# Side-chain requirements of a minibinder for a putative bacterial oxidoreductase

A histidine stood out in the binding site of this putative bacterial oxidoreductase. Lying on a strand beside largely hydrophobic helices, it offered a partner both its backbone for hydrogen bonding and a surface to pack against.

Target sequence: MSQPLSFVVLGATGGIGSELCRRLAAKGARLTIGGRNESKLAELAAELRAHAYVVDATQGDQVDRLFDEAIRVNGVIHGVAHCVGSLLLKPAHLTSDAEWSATLETNLTSAFFTVRAAARTMMRLGDL

Starting minibinder, 63 residues: SGFFFIRKEGNELYISTEDGEYPFPLDEDDILEIFVELDEEKNELVITLSDDDKSKSVRISLS

In silico complex, binder last:
Amino acid sequence: MSQPLSFVVLGATGGIGSELCRRLAAKGARLTIGGRNESKLAELAAELRAHAYVVDATQGDQVDRLFDEAIRVNGVIHGVAHCVGSLLLKPAHLTSDAEWSATLETNLTSAFFTVRAAARTMMRLGDL
Amino acid sequence: SGFFFIRKEGNELYISTEDGEYPFPLDEDDILEIFVELDEEKNELVITLSDDDKSKSVRISLS
């Protein structure tokens, strides 16, 4: 008899993230979920019996901590979903440096931190 | 938009996006390197997996 799969989900309270979390939980997966909205995260975690942590995915140490907690609670990570992102819908000539920088942080830097943490934890356990 | 899912099954790594699923066979003797970059022209994240023998890139639309 196989053990339940263990998944980490970043951006769990967004539209894509919450739908994915519900589908994975319906299949019996153990979930460790992260997101910025504390109240929505707590509500989702209670609904799905998931472990939840408030995480700003643009902060590498917070992403790393989420993965470390997933290992501590579940022993293993079989998969990681990155559901973090923002769309900048401004013409380029109207986009400030700060708005562009924030978009890069959300879309590129957060993805890098997710990939790095996944490689570290999955490779360290010999499953990667 | 920006969504990807990484899972490991046996000796294969899978990266899933909105467009499909892309396997990468793992070799226990090789060091796996992973690069993440933004292709600004196409508005895509690019995840590149590389070991001693092979390299593969997976593109994730941010649209």

All structures and outcomes were computed rather than measured, each binding change reflecting how a structure prediction model rated the variant's interface.

In the starting design, the binder's first strand paired with the target's backbone, with binder Phe4, Ile6 and Lys8 hydrogen bonded to target His82, Val80 and His78, respectively. Side chains from the binder's fourth and fifth strands covered the target helix running through Leu108 and Val115. Each round edited the parent sequence, meaning the best design up to that point.

## 1. Phe3Leu/Lys8Ile/Ser63Ala

Phe3Leu/Lys8Ile/Ser63Ala greatly reduced predicted binding. In the parent sequence, loop residue Phe3 rested on target Ile16 and Cys83, Lys8 paired with target His78, and the terminal Ser63 grazed target Leu87. The variant could not be placed reliably on the target, and the loss could not be assigned to any one edit.

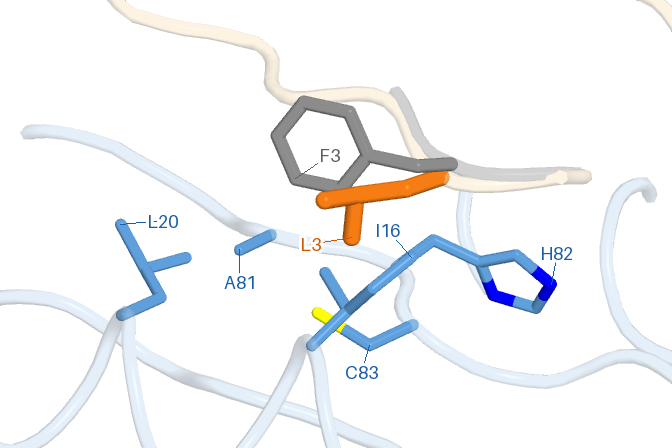
Phe3Leu near target Ile16 and Cys83, with the variant laid onto the earlier design's pose (old side chain gray, new one orange, target residues blue). Here and below, any dashes link polar atoms that lie close in one sampled model; some don't hold up in repeat predictions, and the text doesn't count them.

## 2. Arg7Trp

With Arg7Trp, predicted affinity fell. Arginine and tryptophan at this first-strand position both made only glancing contact with target His78, Gly79 and Met122. The large ring thus found no new packing, although the contacts did not explain why it did worse.

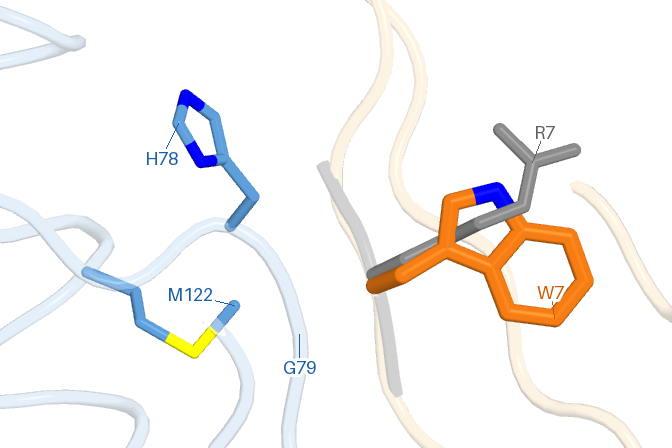
Arg7Trp beside target His78, Gly79 and Met122.

## 3. Ile47Val

Ile47Val scored below the parent sequence. Ile47, on the fifth strand, had only brushed target Val115, yet removing one methyl group left the binding mode uncertain. The isoleucine may have supported the binder's own packing beneath the interface.

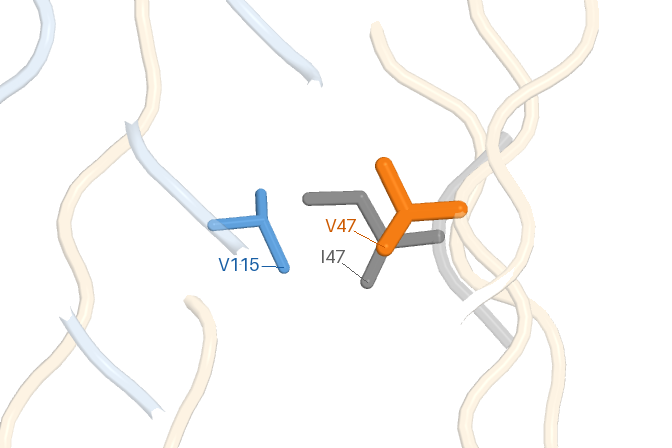
Ile47Val next to target Val115.

## 4. Lys8Arg

Lys8Arg improved predicted binding and was carried forward. The arginine kept the first strand's backbone bond to target His78, added hydrogen bonds to the backbone of target Met122 and Arg124, and lay against Met122, Leu125 and Leu128. Binder Ile6 also gained contact with target Met123. A guanidinium group reaches farther than the amine of lysine and spreads its donors over a flat surface, which probably let it tie this second target segment to the paired strands.

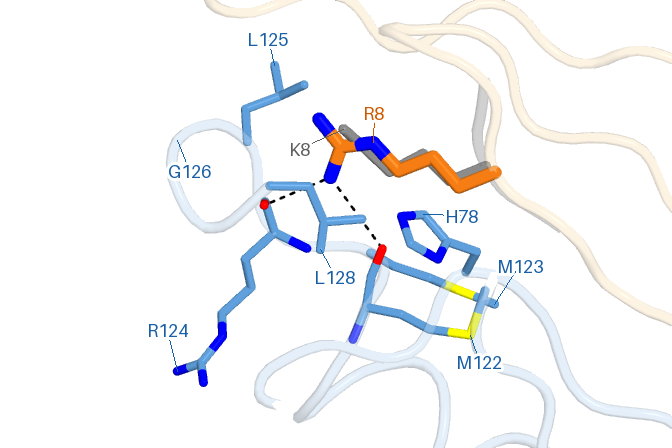
Lys8Arg among target His78, Met122, Arg124, Leu125 and Leu128.

## 5. Leu32Val

Predicted affinity decreased with Leu32Val. From its binder loop, Leu32 had packed against target Met123, whereas valine scarcely reached it, and binder Ile6 lost its contact with the same methionine. The shorter side chain appeared to loosen a small hydrophobic cluster.

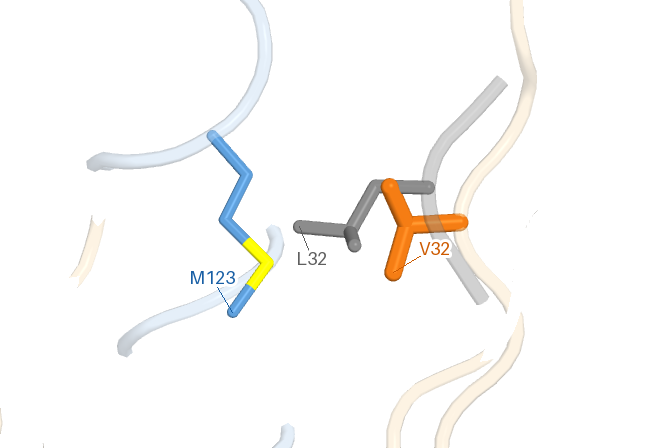
Leu32Val beside target Met123.

## 6. Phe3Tyr/Arg8Tyr/Leu32Tyr

Phe3Tyr/Arg8Tyr/Leu32Tyr scored far below the parent sequence and yielded no dependable model of the complex. All three replaced residues had engaged the target: Phe3 at Ile16 and Cys83, Arg8 at His78 and the segment from Met122 onward, and Leu32 at Met123. Tyrosine was unlikely to reproduce arginine's hydrogen bonding, but either of the other edits could also have contributed.

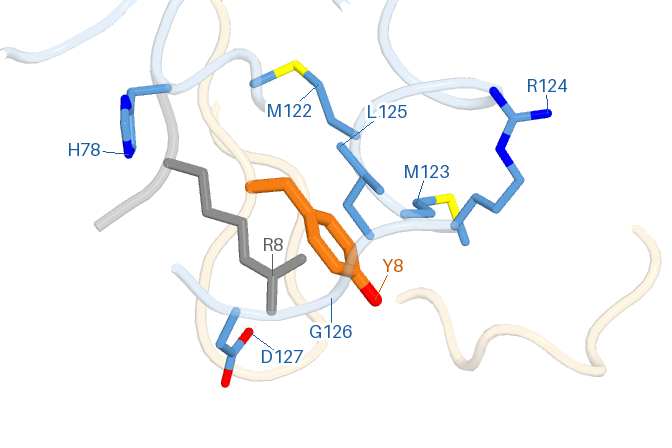
Arg8Tyr with target His78 and the segment from Met122 to Asp127.

## 7. Ile6Val/Arg7Lys/Ile34Val

Predicted affinity fell steeply with Ile6Val/Arg7Lys/Ile34Val, and the binder's position became uncertain. Ile6 on the first strand and Ile34 on the fourth had both contacted target Met123, with Ile34 also covering Val115, while Arg7 was peripheral. Shortening both isoleucines may have left gaps in the hydrophobic packing, though the edits were not separated.

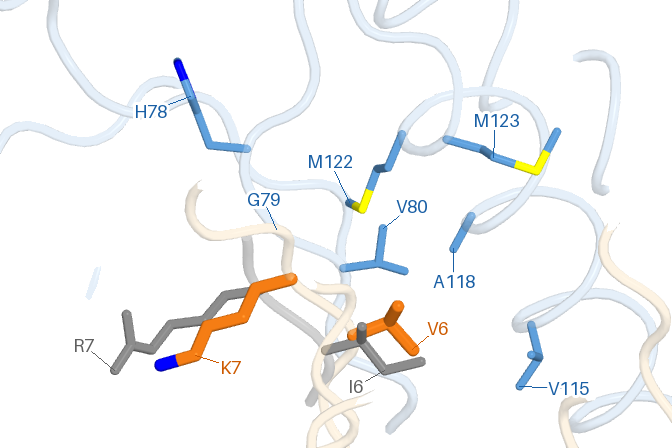
Ile6Val and Arg7Lys near target His78, Val80, Met122 and Met123.

## 8. Arg7Trp

Arg7Trp, now made alongside Arg8, left predicted binding essentially unchanged. Either side chain again merely skimmed target His78, Gly79 and Met122, and binder Leu45 lost a contact with target Asn107 at no evident cost. The edit was not retained.

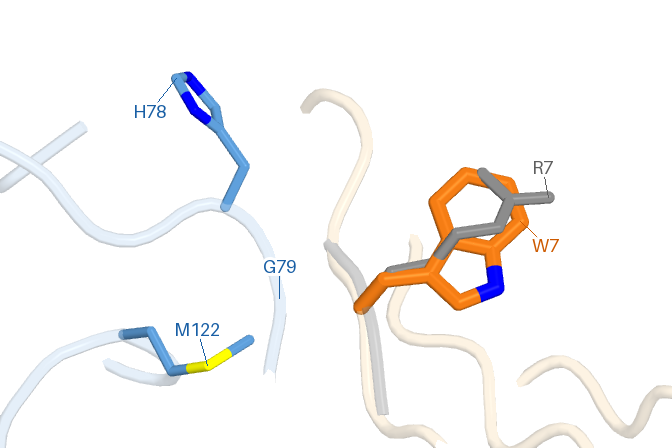
Arg7Trp with target His78, Gly79 and Met122.

## 9. Asp30Gly

Asp30Gly reduced predicted binding. Neither residue at this loop position held a stable contact with the target, but binder Leu38 parted from target Trp100, and binder Leu45 from target Asn107. The effect was presumably indirect, perhaps because glycine made the loop more flexible.

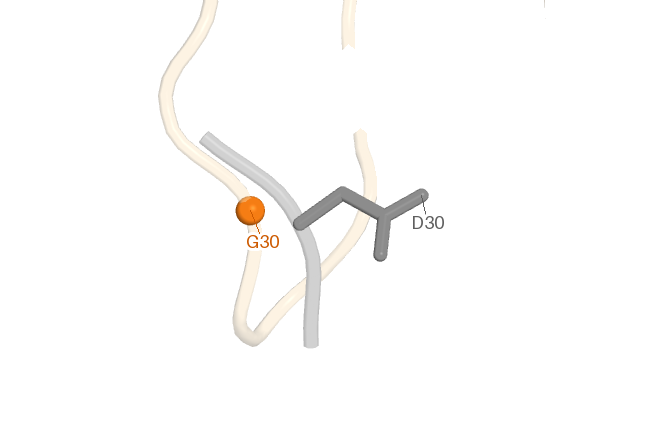
Asp30Gly, with no target residue close enough to be drawn.

## 10. Leu32Phe

Leu32Phe caused a large decrease in predicted affinity. The ring kept contact with target Met123 and extended to Leu125, and binder Ile47 gained packing against target Val115. However, binder Ile6 and Ile34 both lost Met123. The bulkier residue seemed to win its own contacts at the expense of its neighbors' fit around the methionine.

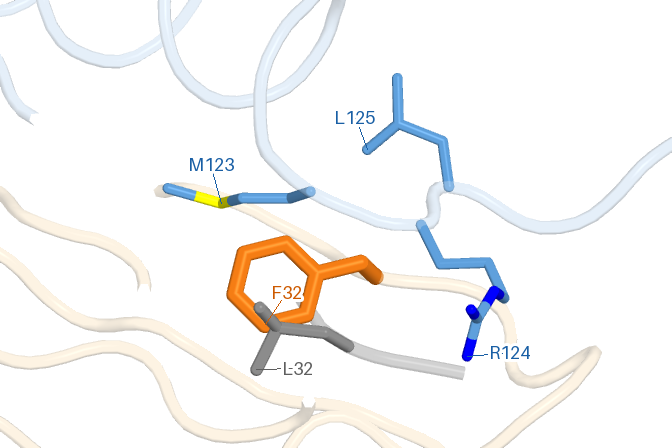
Leu32Phe beside target Met123, Arg124 and Leu125.

## 11. Phe4Leu

Predicted binding was sharply reduced by Phe4Leu. On the first strand, Phe4 had hydrogen bonded to the backbone of target His82 while nestling among His82, Ala111, Thr114 and Val115. With leucine, no convincing bound arrangement emerged. Since leucine can form the same backbone bond, the likely cause was the loss of a broad, flat ring filling the space between the target's strand and helix.

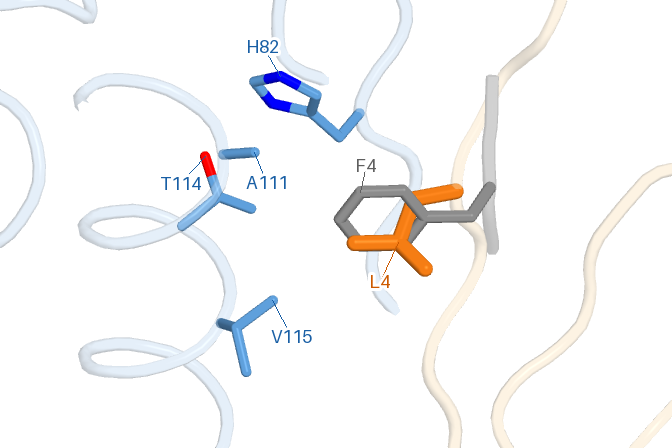
Phe4Leu among target His82, Ala111, Thr114 and Val115.

## 12. Phe3Leu/Leu32Pro/Leu38Thr

Phe3Leu/Leu32Pro/Leu38Thr scored far below the parent sequence, with no well-defined placement on the target. Phe3 had contacted target Ile16 and Cys83, Leu32 target Met123, and fourth-strand Leu38 target Trp100 and Leu108. Proline restricts a loop's backbone and threonine offers less nonpolar surface than leucine, but with three patches altered together, the cause remained unresolved.

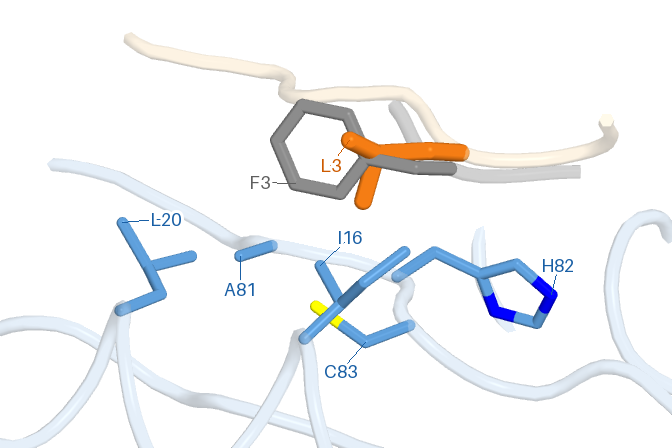
Phe3Leu near target Ile16, Leu20 and Cys83.

## 13. Leu32Asn

Leu32Asn lowered predicted affinity. The polar side chain left target Met123 and only grazed Asp127 and Leu128. Binder Ile6 and Ile34 also lost Met123, and binder Glu40 lost target Trp100. In exchange, binder Asp30 formed a salt bridge with target Arg124, while binder Ile31 and Ile47 settled against target Met123 and Val115, respectively. The loop apparently rearranged without making up for the original hydrophobic cluster.

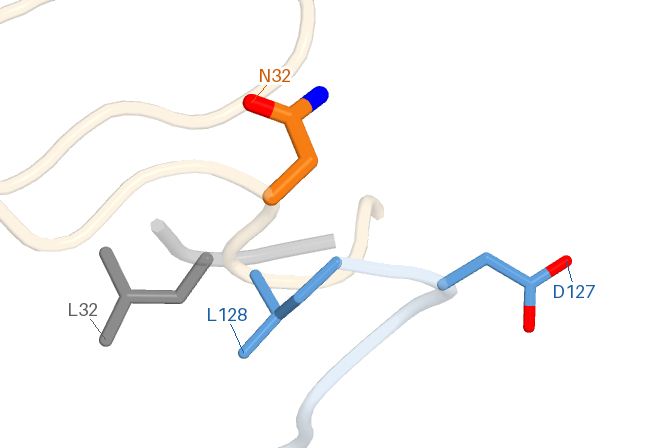
Leu32Asn near target Asp127 and Leu128, with the old binder laid onto the new pose.

## 14. Phe5Met

Predicted affinity rose with Phe5Met, which entered the parent sequence. On the first strand, Phe5 had lain against target Phe7, Gly79, Val80 and Ala81. Methionine kept only Phe7 and Ala81, and binder Leu38 and Glu40 both lost target Trp100. These contacts did not explain the gain, though a flexible, unbranched side chain may have fitted this nonpolar surface with less strain than a rigid ring.

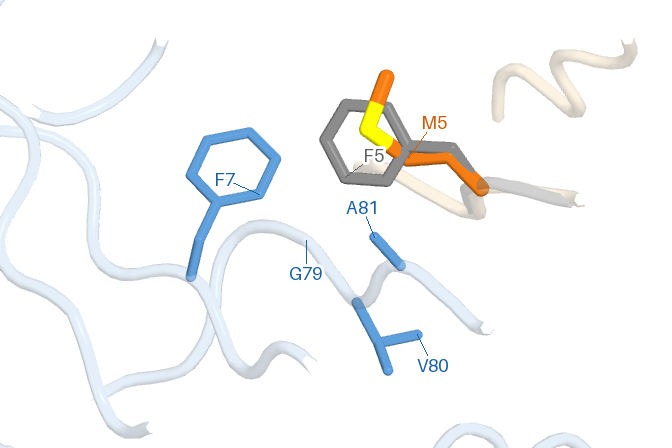
Phe5Met with target Phe7, Gly79, Val80 and Ala81.

## 15. Ile31Arg/Phe35Tyr/Leu38Tyr

Ile31Arg/Phe35Tyr/Leu38Tyr scored above the parent sequence, and all three edits were kept. Loop position 31 and fourth-strand position 35 had no persistent target contact before or after, while Tyr38 met target Leu108 as leucine had.

The interface shifted elsewhere. Binder Leu32 gained a backbone hydrogen bond to target Arg124, Ile34 moved from target Val115 to Ala119, and Ile47 took up Val115. Binder Phe3 and Leu45 lost target Ile16 and Leu108, respectively. More polar residues at outward positions may have favored a different seating of the binder, but no single edit could be credited.

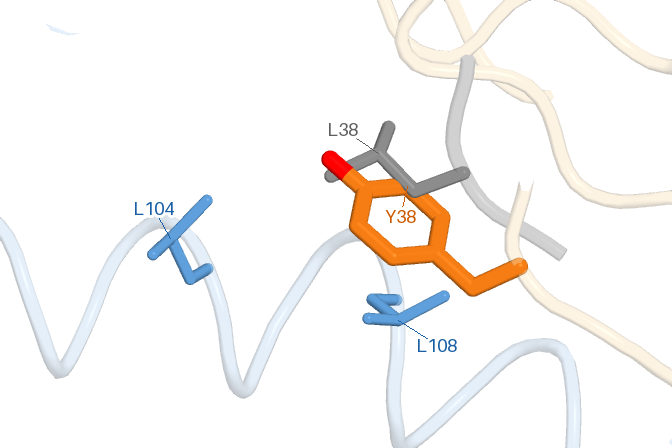
Leu38Tyr beside target Leu104 and Leu108.

## 16. Glu9Asp

Glu9Asp greatly reduced predicted binding. Neither acid at this first-strand position engaged the target consistently, yet binder Arg8 lost target Leu128, Asn11 lost target Leu125, and Leu32 lost its hydrogen bond to target Arg124. Aspartate is shorter than glutamate and less suited to strands, so it may have disturbed the geometry that presented these residues.

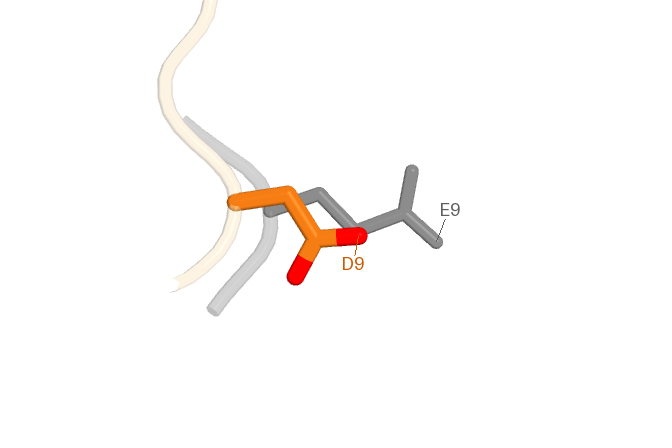
Glu9Asp, with no target residue near enough to appear.

## 17. Arg7Trp

In this parent sequence, Arg7Trp decreased predicted affinity. Both side chains lay against target Phe7, and binder Phe3 regained target Ile16. However, binder Ile6 stopped packing against target Val80, and Arg8 lost its hydrogen bonds to the backbone of target Met122 and Arg124. Tryptophan had now failed to help in three backgrounds, and here its bulk may have unsettled the adjacent residues.

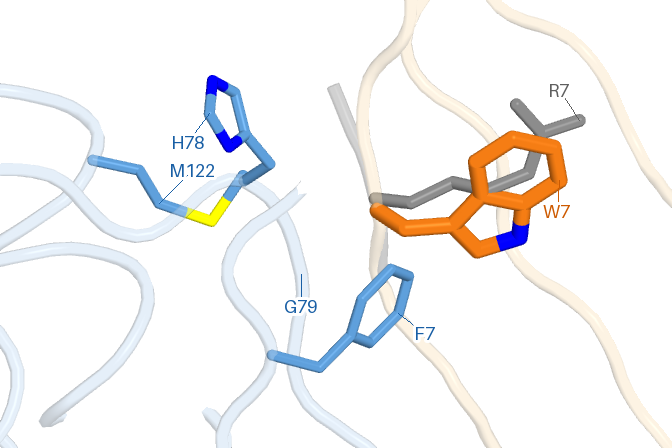
Arg7Trp near target Phe7, His78, Gly79 and Met122.

## 18. Leu32Val

When Leu32Val was repeated, predicted affinity fell sharply. This time valine stayed on target Met123 and made backbone-to-backbone hydrogen bonds with Arg124 and Gly126. Binder Ile6 nevertheless lost its packing against target Val80 and Met123, and Arg8 lost its bond to target Arg124. Accommodating the shorter residue may have drawn this target segment away from the binder's first strand.

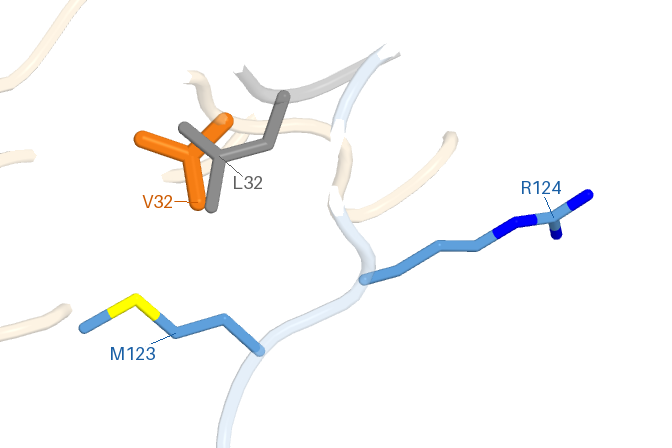
Leu32Val next to target Met123 and Arg124.

## 19. Phe3Ile

Phe3Ile scored about level with the parent sequence and was not adopted. Isoleucine preserved the loop's contact with target Cys83 and added one with Ile16. An aromatic ring therefore seemed dispensable here, at least in this background.

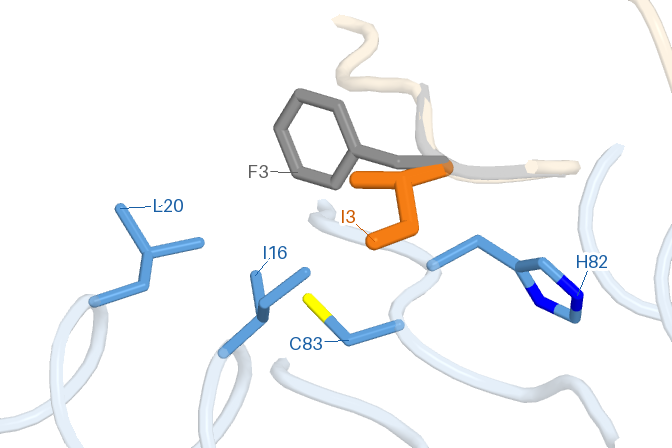
Phe3Ile among target Ile16, Leu20, His82 and Cys83.

## The best design and the target's preferences

The best design came from round 15 and carried Phe5Met/Lys8Arg/Ile31Arg/Phe35Tyr/Leu38Tyr. Its predicted binding was greatly improved over the start, and its interface was modelled with confidence.

Final sequence: SGFFMIRREGNELYISTEDGEYPFPLDEDDRLEIYVEYDEEKNELVITLSDDDKSKSVRISLS

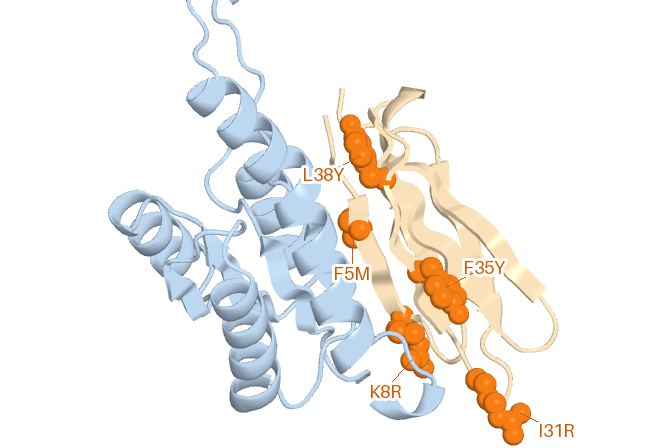
The whole final complex, with the target pale blue, the binder pale orange and side chains that differ from the start shown as orange spheres.

The predictions favored a binder strand paired through positions 4, 6 and 8 with the backbone of target His82, Val80 and His78. Along it, they preferred phenylalanine at position 4, between the target's strand and helix; methionine at position 5, against target Phe7, Leu20 and Ala81; and arginine at position 8, reaching the backbone of target Met122 and Arg124. Position 3 accepted either phenylalanine or isoleucine.

They also favored a hydrophobic cluster around target Met123, formed by binder Ile6, Leu13, Leu32 and Ile34. At position 32, leucine outscored shorter, aromatic and polar replacements, each of which broke the contact between Ile6 and that methionine. Largely nonpolar side chains at binder positions 36, 38, 45, 47 and 62 covered the target helix from Asn107 to Val115, with isoleucine preferred to valine at 47.

The predictions argued against leucine at position 4, tryptophan at 7, aspartate at 9 and glycine at 30, even though the last two positions lay outside the contact surface. Above all, they disfavored new local contacts gained at the expense of the shared packing around target Met123 or the hydrogen bonds of binder Arg8.